Q: A tyrosine sits midway along the strand that this target offers to a binder. The target is a thioesterase superfamily protein from Verrucomicrobiota, with this sequence: MITATTSIRVRFAETDAMGVVYHANYLPWCEVARLELIESIGLNYRNINEQGYHLPVLEEYLHYKFPAKYDDIVEIKATIKERPAVRVKIEYEMRANGRVLVAGYTVHAFVDSRGMPVKPPKEIAKKLLDAYDADAGAEKK

The starting minibinder is: GMKPEDLSKLEKYAKELAKVLGDVNKMPEDSKLVKDPSASFSIDENGEIDFKMKSLDTEKFIEILGLAMKIKDILKQNQ

Co-folded model of the target and the binder:
Amino acid sequence: MITATTSIRVRFAETDAMGVVYHANYLPWCEVARLELIESIGLNYRNINEQGYHLPVLEEYLHYKFPAKYDDIVEIKATIKERPAVRVKIEYEMRANGRVLVAGYTVHAFVDSRGMPVKPPKEIAKKLLDAYDADAGAEKK
Amino acid sequence: GMKPEDLSKLEKYAKELAKVLGDVNKMPEDSKLVKDPSASFSIDENGEIDFKMKSLDTEKFIEILGLAMKIKDILKQNQ
């Protein structure tokens, strides 16, 4: 599997008058963690898009247990557990104050310039699968 | 026990939420990426929220969450 962890300090603008994070603000946090995950394996969204490929979100799921509050440090773990192909599922776990606040996933697909679902091009697929397979090989040991 | 104005707001928001959920579930997306668009939402007795959406329309996700939070706030105020 592929995993990366990012930390965000909750900003005042993300909270209500009681200092509690508005539920919609967790979506940008998923995006931040997703970008860090992709960069951690040597991929770059700009380069992917310049080649004529995109990764639209097809499905979103969030389970909200506890809110984050102003000035919390939220650790966000993004993970690809399932072998990526045309579709890529990314799971998220957001933690602060010793507990899980929010967990969920997004499902993406590689699409070409016509909007058609495609396997990622060979260079992109190699980086993605090499990173995925490297961790799977380590788990066997 | 619920105040008449809170009951009216609750009914309004519940109707709006049902409409947006229905729009997602009914609207055919002639897209090879998402063939059966759907949305589901629940709030349990502890106030935990589960939300899932299959759609290319991220703005609907935000709209549904906004309505859900308004409903939750009214229910919390009338515990």
């Amino acid at each position: 599997m592929i995993t990366a962890t990012t930390s965000i300090r909750v900003r005042f603008a993300e909270t209500d008058a009681m200092g509690v994070v508005y539920h919609a603000n967790y979506l940008p946090w998923c995006e931040v963690a997703r970008l860090e995950l992709i960069e951690s394996i040597g991929l770059n969204y700009r380069n992917i898009n310049e080649q004529g490929y995109h990764l639209p979100v097809l499905e979103e799921y969030l389970h909200y247990k506890f809110p984050a509050k102003y000035d919390d440090i939220v650790e966000i773990k993004a993970t690809i557990k399932e072998r990526p192909a045309v579709r890529v599922k990314i799971e998220y776990e957001m933690r602060a104050n010793g507990r899980v606040l929010v967990a969920g996933y997004t499902v993406h697909a590689f699409v070409d310039s016509r909007g058609m679902p495609v396997k990622p091009p060979k260079e992109i697929a190699k980086k993605l699968l090499d990173a995925y397979d490297a961790d799977a090989g380590a788990e066997k040991k | 026990g619920m105040k008449p104005e809170d009951l009216s707001k609750l009914e309004k928001y519940a109707k709006e939420l049902a409409k947006v959920l229905g729009d997602v579930n009914k609207m055919p997306e002639d897209s090879k990426l998402v063939k059966d668009p759907s949305a589901s939402f629940s709030i349990d007795e502890n106030g935990e929220i589960d939300f899932k959406m299959k759609s290319l329309d991220t703005e609907k996700f935000i709209e549904i969450l906004g309505l859900a939070m308004k409903i939750k706030d009214i229910l919390k105020q009338n515990q």

How do they meet?

A: The structures and binding effects here all come from prediction, not measurement. The tyrosine is the target's Tyr61. Binder residues 49 to 55 run alongside its strand, making backbone hydrogen bonds to target Tyr64, Leu62, Glu60 and Leu58. A binder loop covers target Leu58 and Pro117, while the binder's second helix reaches target His23 and Leu27.

Q: K32Q, V34E and K52R in the binder: good idea or bad idea for binding?

A: Bad idea; predicted binding drops sharply. No reliable pose emerges, so only the old contacts offer clues. Binder Lys32 lies against target Met116 and Pro117, Val34 against target Leu58, and Lys52 forms a salt bridge with target Glu59. A charge beside the leucine may be costly, but the replacements can't be separated.

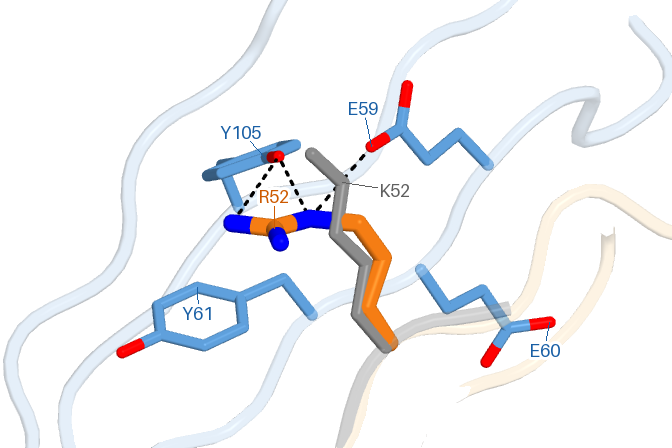
K52R near target Glu59, Tyr61 and Tyr105, with the old side chain gray, the new one orange and target residues blue. Dashes in these pictures mark polar contacts in a single prediction; some don't hold up in repeat predictions, and the text doesn't count them.

Q: Do E48F, I49L and S55D undermine what the current lead, still the starting design, does well?

A: Yes, severely, the prediction says, and the variant's placement is uncertain. These positions bracket the binder's pairing strand: Glu48 hydrogen-bonds to target His63, while the Ile49 and Ser55 backbones bond to target Tyr64 and Leu58. Disturbing both ends may loosen the pairing.

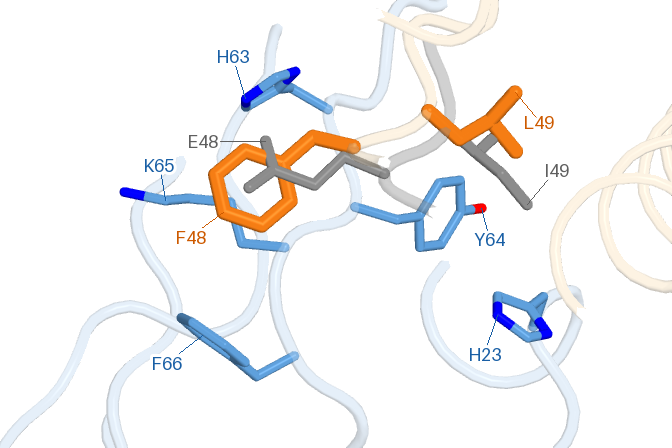
E48F and I49L near target His63, Tyr64 and Lys65.

Q: What is the expected binding outcome of F51I, E59N and I62K?

A: Probably much improved binding, and this becomes the current lead. Binder Ile51 keeps the backbone bond to target Leu62, and its branched side chain generally suits strands. In the helix, Lys62 rests against target Leu27, which isoleucine only grazes, while Asn59 has no lasting contact. Binder Met69 gains target Tyr64 as Ile49 loses its packing there. No single replacement can take the credit.

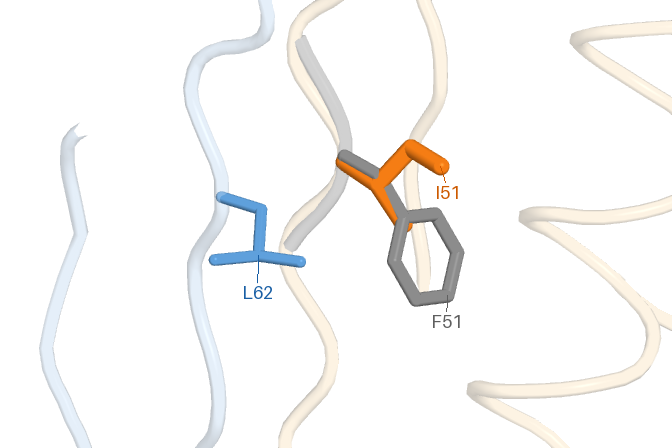
F51I beside target Leu62.

Q: I49Q, K54E and F61K: good or bad for binding?

A: Bad; predicted binding falls steeply, with no trustworthy pose. In the current lead, binder Phe61 nestles among target Leu27, Glu60, Tyr61 and Leu62, a mostly hydrophobic patch that lysine may suit poorly. Binder Lys54 lies against target Glu59, which a glutamate could repel, and Ile49 belongs to the strand pairing.

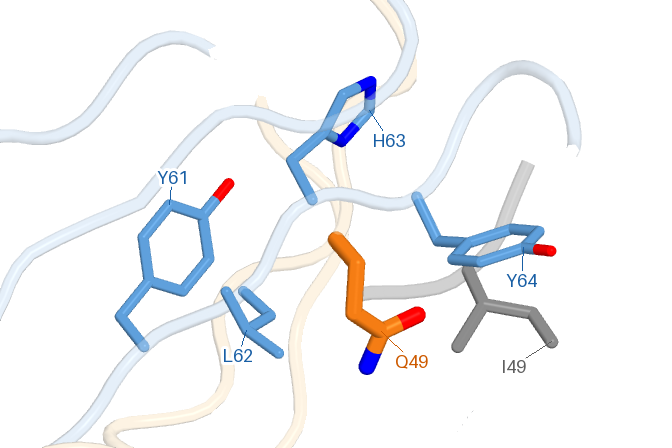
I49Q near target Leu62, His63 and Tyr64, with the variant laid onto the earlier design's pose.

Q: Does D73Y undermine the current lead?

A: No, it is predicted to build on it, and it carries forward. Neither aspartate nor tyrosine at this binder helix position keeps a contact with the target. Neighboring Lys72 newly meets target Tyr64, so the benefit may be indirect.

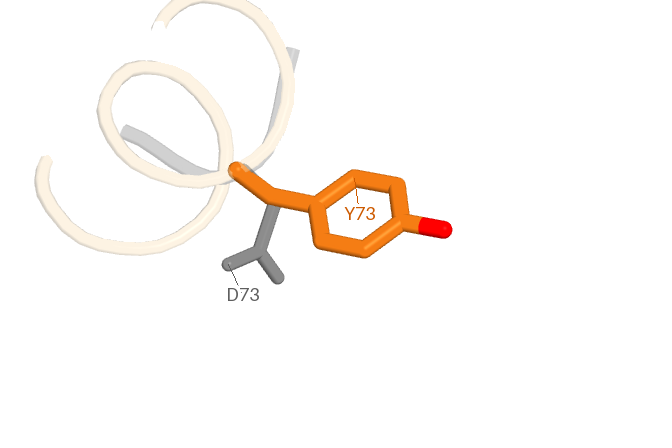
D73Y, with no target residue close enough to draw.

Q: What should we expect from T58K?

A: Probably diminished binding. Binder Thr58, early in the second helix, brushes target Val57 and Glu60. Lysine settles against neither, and binder Phe61 loses target Tyr61. A compact side chain may let the helix sit better.

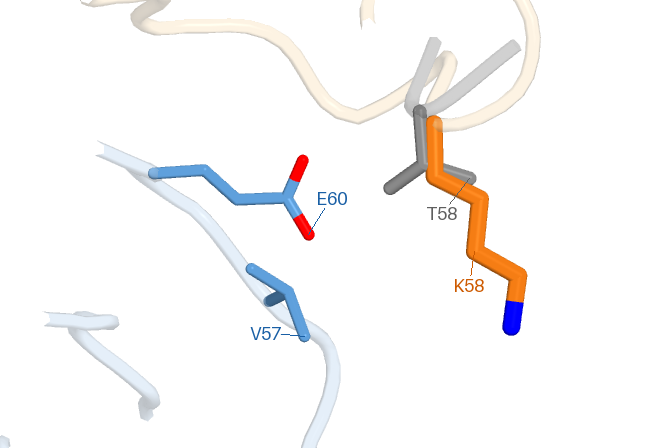
T58K near target Val57 and Glu60.

Q: L33N, E48D and L56A: good idea or bad?

A: Bad; computed binding drops sharply. Binder Leu33 sits among target Leu58, Val111 and Pro117, with a backbone bond to target Arg87, and asparagine keeps none of this. Ala56 gives up target Leu58, as does binder Val34. Asp48 gains a salt bridge with target Lys65, apparently too little to offset the lost hydrophobic cover.

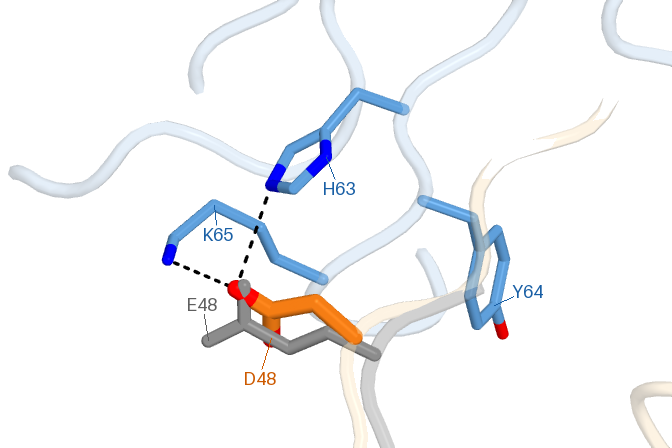
E48D near target His63, Tyr64 and Lys65.

Q: Do L7V, L65F and G66A undermine the current lead?

A: No, the variant keeps pace in the prediction, and the lead stays. Binder Leu65 touches target His23, whereas the larger phenylalanine also reaches target Tyr26, Leu27, Leu62 and Tyr64. Ala66 rests against that histidine too, and position 7 stays off the interface. Binder Leu56 loses target Leu58, which may cancel the gains.

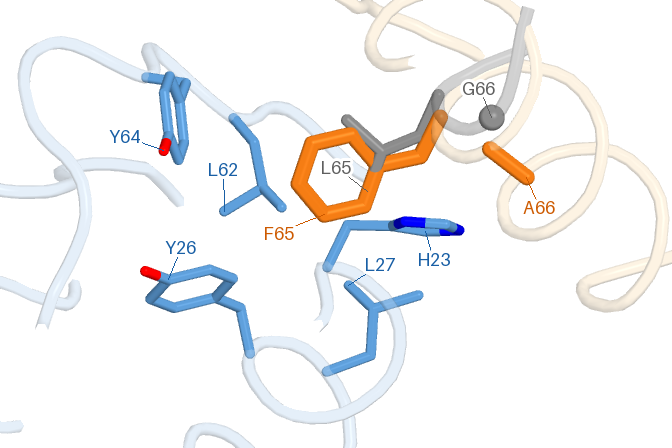
L65F and G66A near target His23, Tyr26, Leu27, Leu62 and Tyr64.

Q: What is the expected outcome of V34P?

A: Probably much weaker binding. Binder Val34 leans on target Leu58, which proline only skims. Binder Leu33 also loses target Val111 and its bond to Arg87, and binder Leu56 leaves target Leu58. Proline's constrained backbone plausibly distorts the loop.

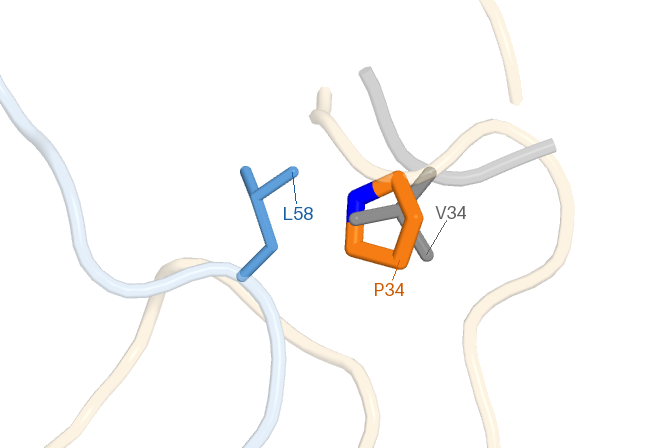
V34P beside target Leu58.

Q: I49M, K52W and F61Y: good or bad for binding?

A: Bad; predicted affinity falls a long way. Binder Met49 adds packing against target His23 and Tyr64, but Trp52 gives up the salt bridge to target Glu59 and the bond to target Tyr105. The binder's new Tyr61 keeps target Leu27 and bonds to Tyr64, yet leaves the rest of phenylalanine's patch. Its hydroxyl may pull the ring out of place.

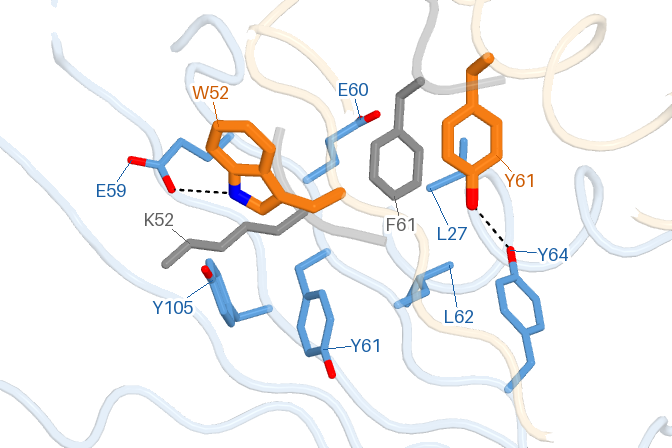
F61Y and K52W near target Leu27, Glu59, Tyr61, Tyr64 and Tyr105.

Q: Do E48F, S55Y and L65Q undermine the current lead?

A: Yes, heavily, by prediction. Binder Phe48 lies against target His63, Lys65 and Phe66, but its side chain cannot make glutamate's hydrogen bond. Tyr55 loses the backbone bond to target Leu58, and Gln65 swaps target His23 for Tyr64. Fraying at the end of the strand pairing may contribute.

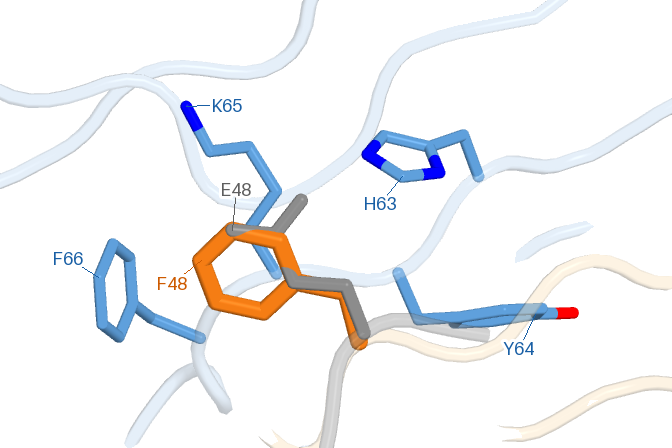
E48F near target His63, Lys65 and Phe66.

Q: What is the expected outcome of L33Q, D50E and K52R?

A: Probably greatly diminished binding, which the contacts explain poorly. Binder Gln33 and Arg52 keep their predecessors' partners, while Glu50 loses the hydrogen bond to target His63. A few contacts slip elsewhere, including binder Leu56 with target Leu58. A polar amide at 33 may touch the same hydrophobic patch less favorably.

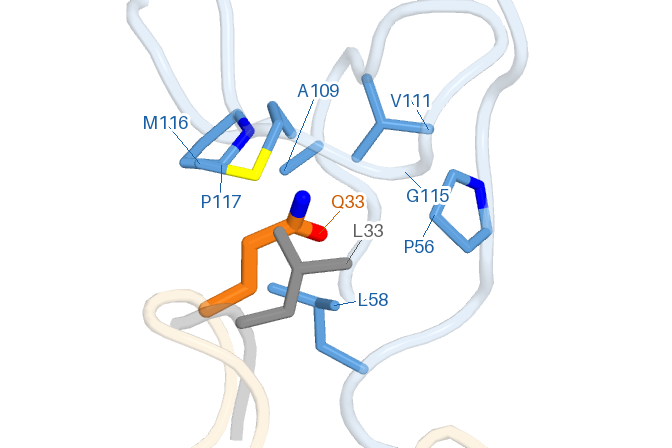
L33Q near target Leu58, Val111 and Pro117.

Q: V34L, I51F and L56A: good idea or bad?

A: Bad; modelled binding drops sharply. Binder Leu34 only grazes target Leu58 and Ala56 leaves it, so hydrophobic character alone seems insufficient without the right shape. Restored Phe51 keeps the backbone bond to target Leu62, and its share of the loss is unknown.

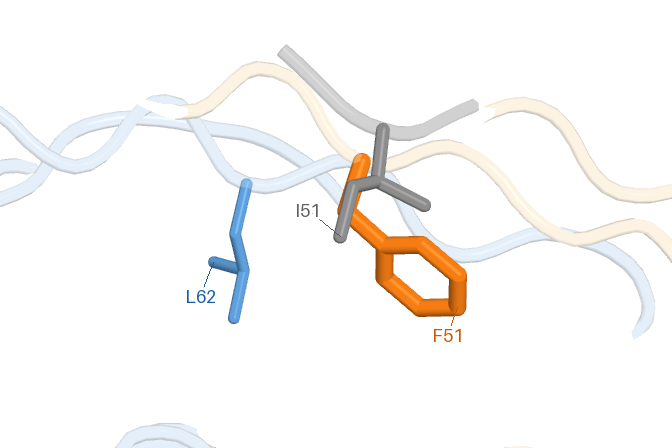
I51F beside target Leu62.

Q: Do D36K, L65F and G66A undermine the current lead?

A: No, they are predicted to build on it, making this the current lead. Binder Phe65 extends from target His23 to Leu62 and Tyr64, while Ala66 hardly meets the histidine. Loop position 36 has no lasting contact before or after. Binder Lys52 loses its salt bridge and Asp50 its bond to target His63, so neither looks essential. The same helix pair only keeps pace alongside L7V, so the accompanying replacement seems to matter, though contacts don't show why.

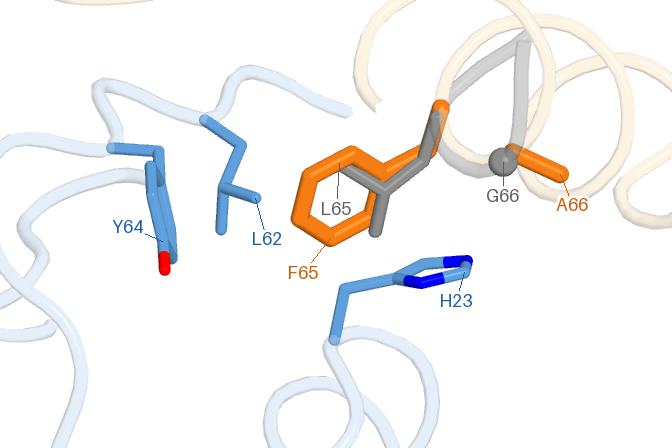
L65F and G66A near target His23, Leu62 and Tyr64.

Q: What should we expect from I49V, D50V and L56Y?

A: Probably diminished binding. Binder Val49 preserves the backbone pairing, but Val50 cannot make aspartate's hydrogen bond to target Tyr61, and bulky Tyr56 only skims target Leu58. Binder Lys52 also loses target Tyr105. Any of these losses could contribute.

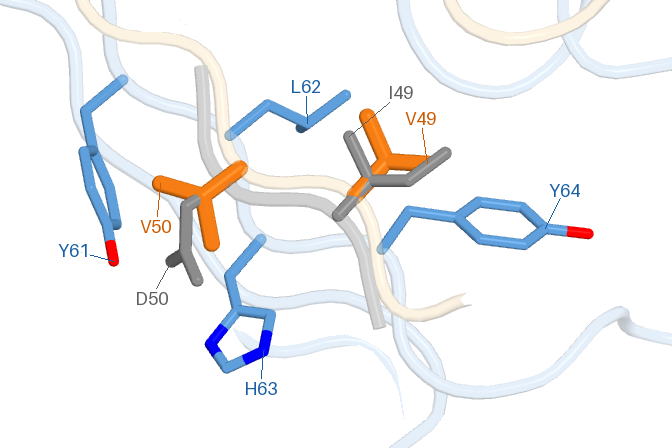
D50V and I49V near target Tyr61, His63 and Tyr64.

Q: F61E: good or bad for binding?

A: Bad; predicted affinity plunges. The binder loses the ring's contacts with target Leu27, Glu60, Tyr61 and Leu62, and puts a negative charge near that glutamate. Lost packing and repulsion probably both contribute.

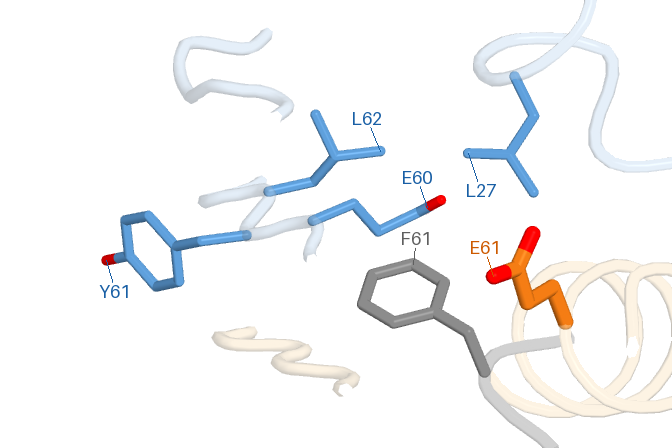
F61E near target Leu27, Glu60, Tyr61 and Leu62.

Q: Do K32R, I49M and F61R undermine the current lead?

A: Yes, the predicted loss is large. Binder Arg61 forms a salt bridge with target Glu60 and touches Val57, but abandons the hydrophobic patch. Arg32 loses target Pro117, while Met49 adds packing against target Tyr64. Despite the accompanying replacements, this suggests that complementary charge cannot stand in for the ring.

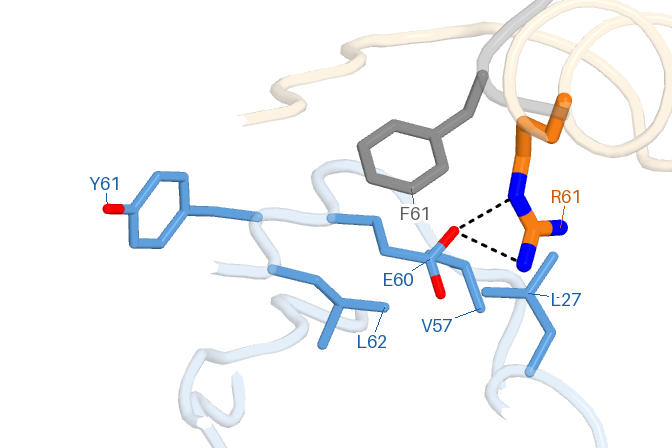
F61R near target Leu27, Val57, Glu60 and Leu62.

Q: Which design comes out best overall?

A: The one carrying D36K, F51I, E59N, I62K, L65F, G66A and D73Y. It is predicted to bind far better than the start, with a confidently modelled interface: GMKPEDLSKLEKYAKELAKVLGDVNKMPEDSKLVKKPSASFSIDENGEIDIKMKSLDTNKFKEIFALAMKIKYILKQNQ

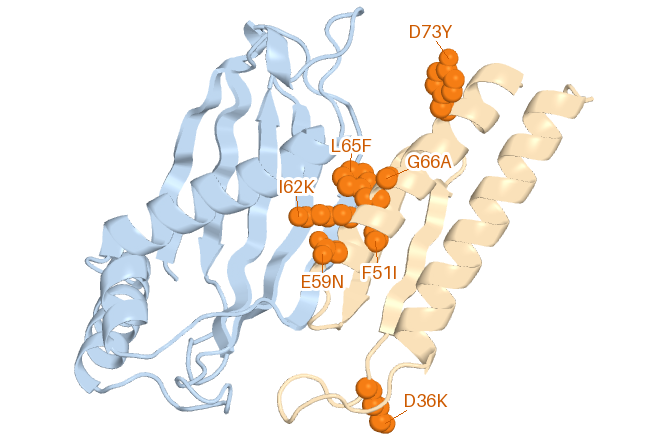
The final complex, with the target pale blue, the binder pale orange and side chains that differ from the start as orange spheres.

Q: What does this target want from a binder?

A: The predictions favor a strand paired through binder residues 49, 51, 53 and 55 with target Tyr64, Leu62, Glu60 and Leu58. Along it, they favor hydrogen-bonding side chains: binder Glu48, Asp50 and Lys52, facing target His63, Tyr61 and Tyr105 respectively.

Around target Leu58, they favor closely fitting aliphatic residues, the binder's Leu33, Val34 and Leu56. From the helix, they favor compact Thr58, phenylalanine at 61 against target Leu27 and Leu62, and hydrophobic Phe65 and Met69 toward target His23 and Tyr64.

The clearest things to avoid, each seen alone, are glutamate at binder position 61, proline at 34 and, less severely, lysine at 58. With less certainty, the predictions also disfavor other substitutes for binder Phe61, polar residues at 33, and trading hydrophobic fit for a salt bridge.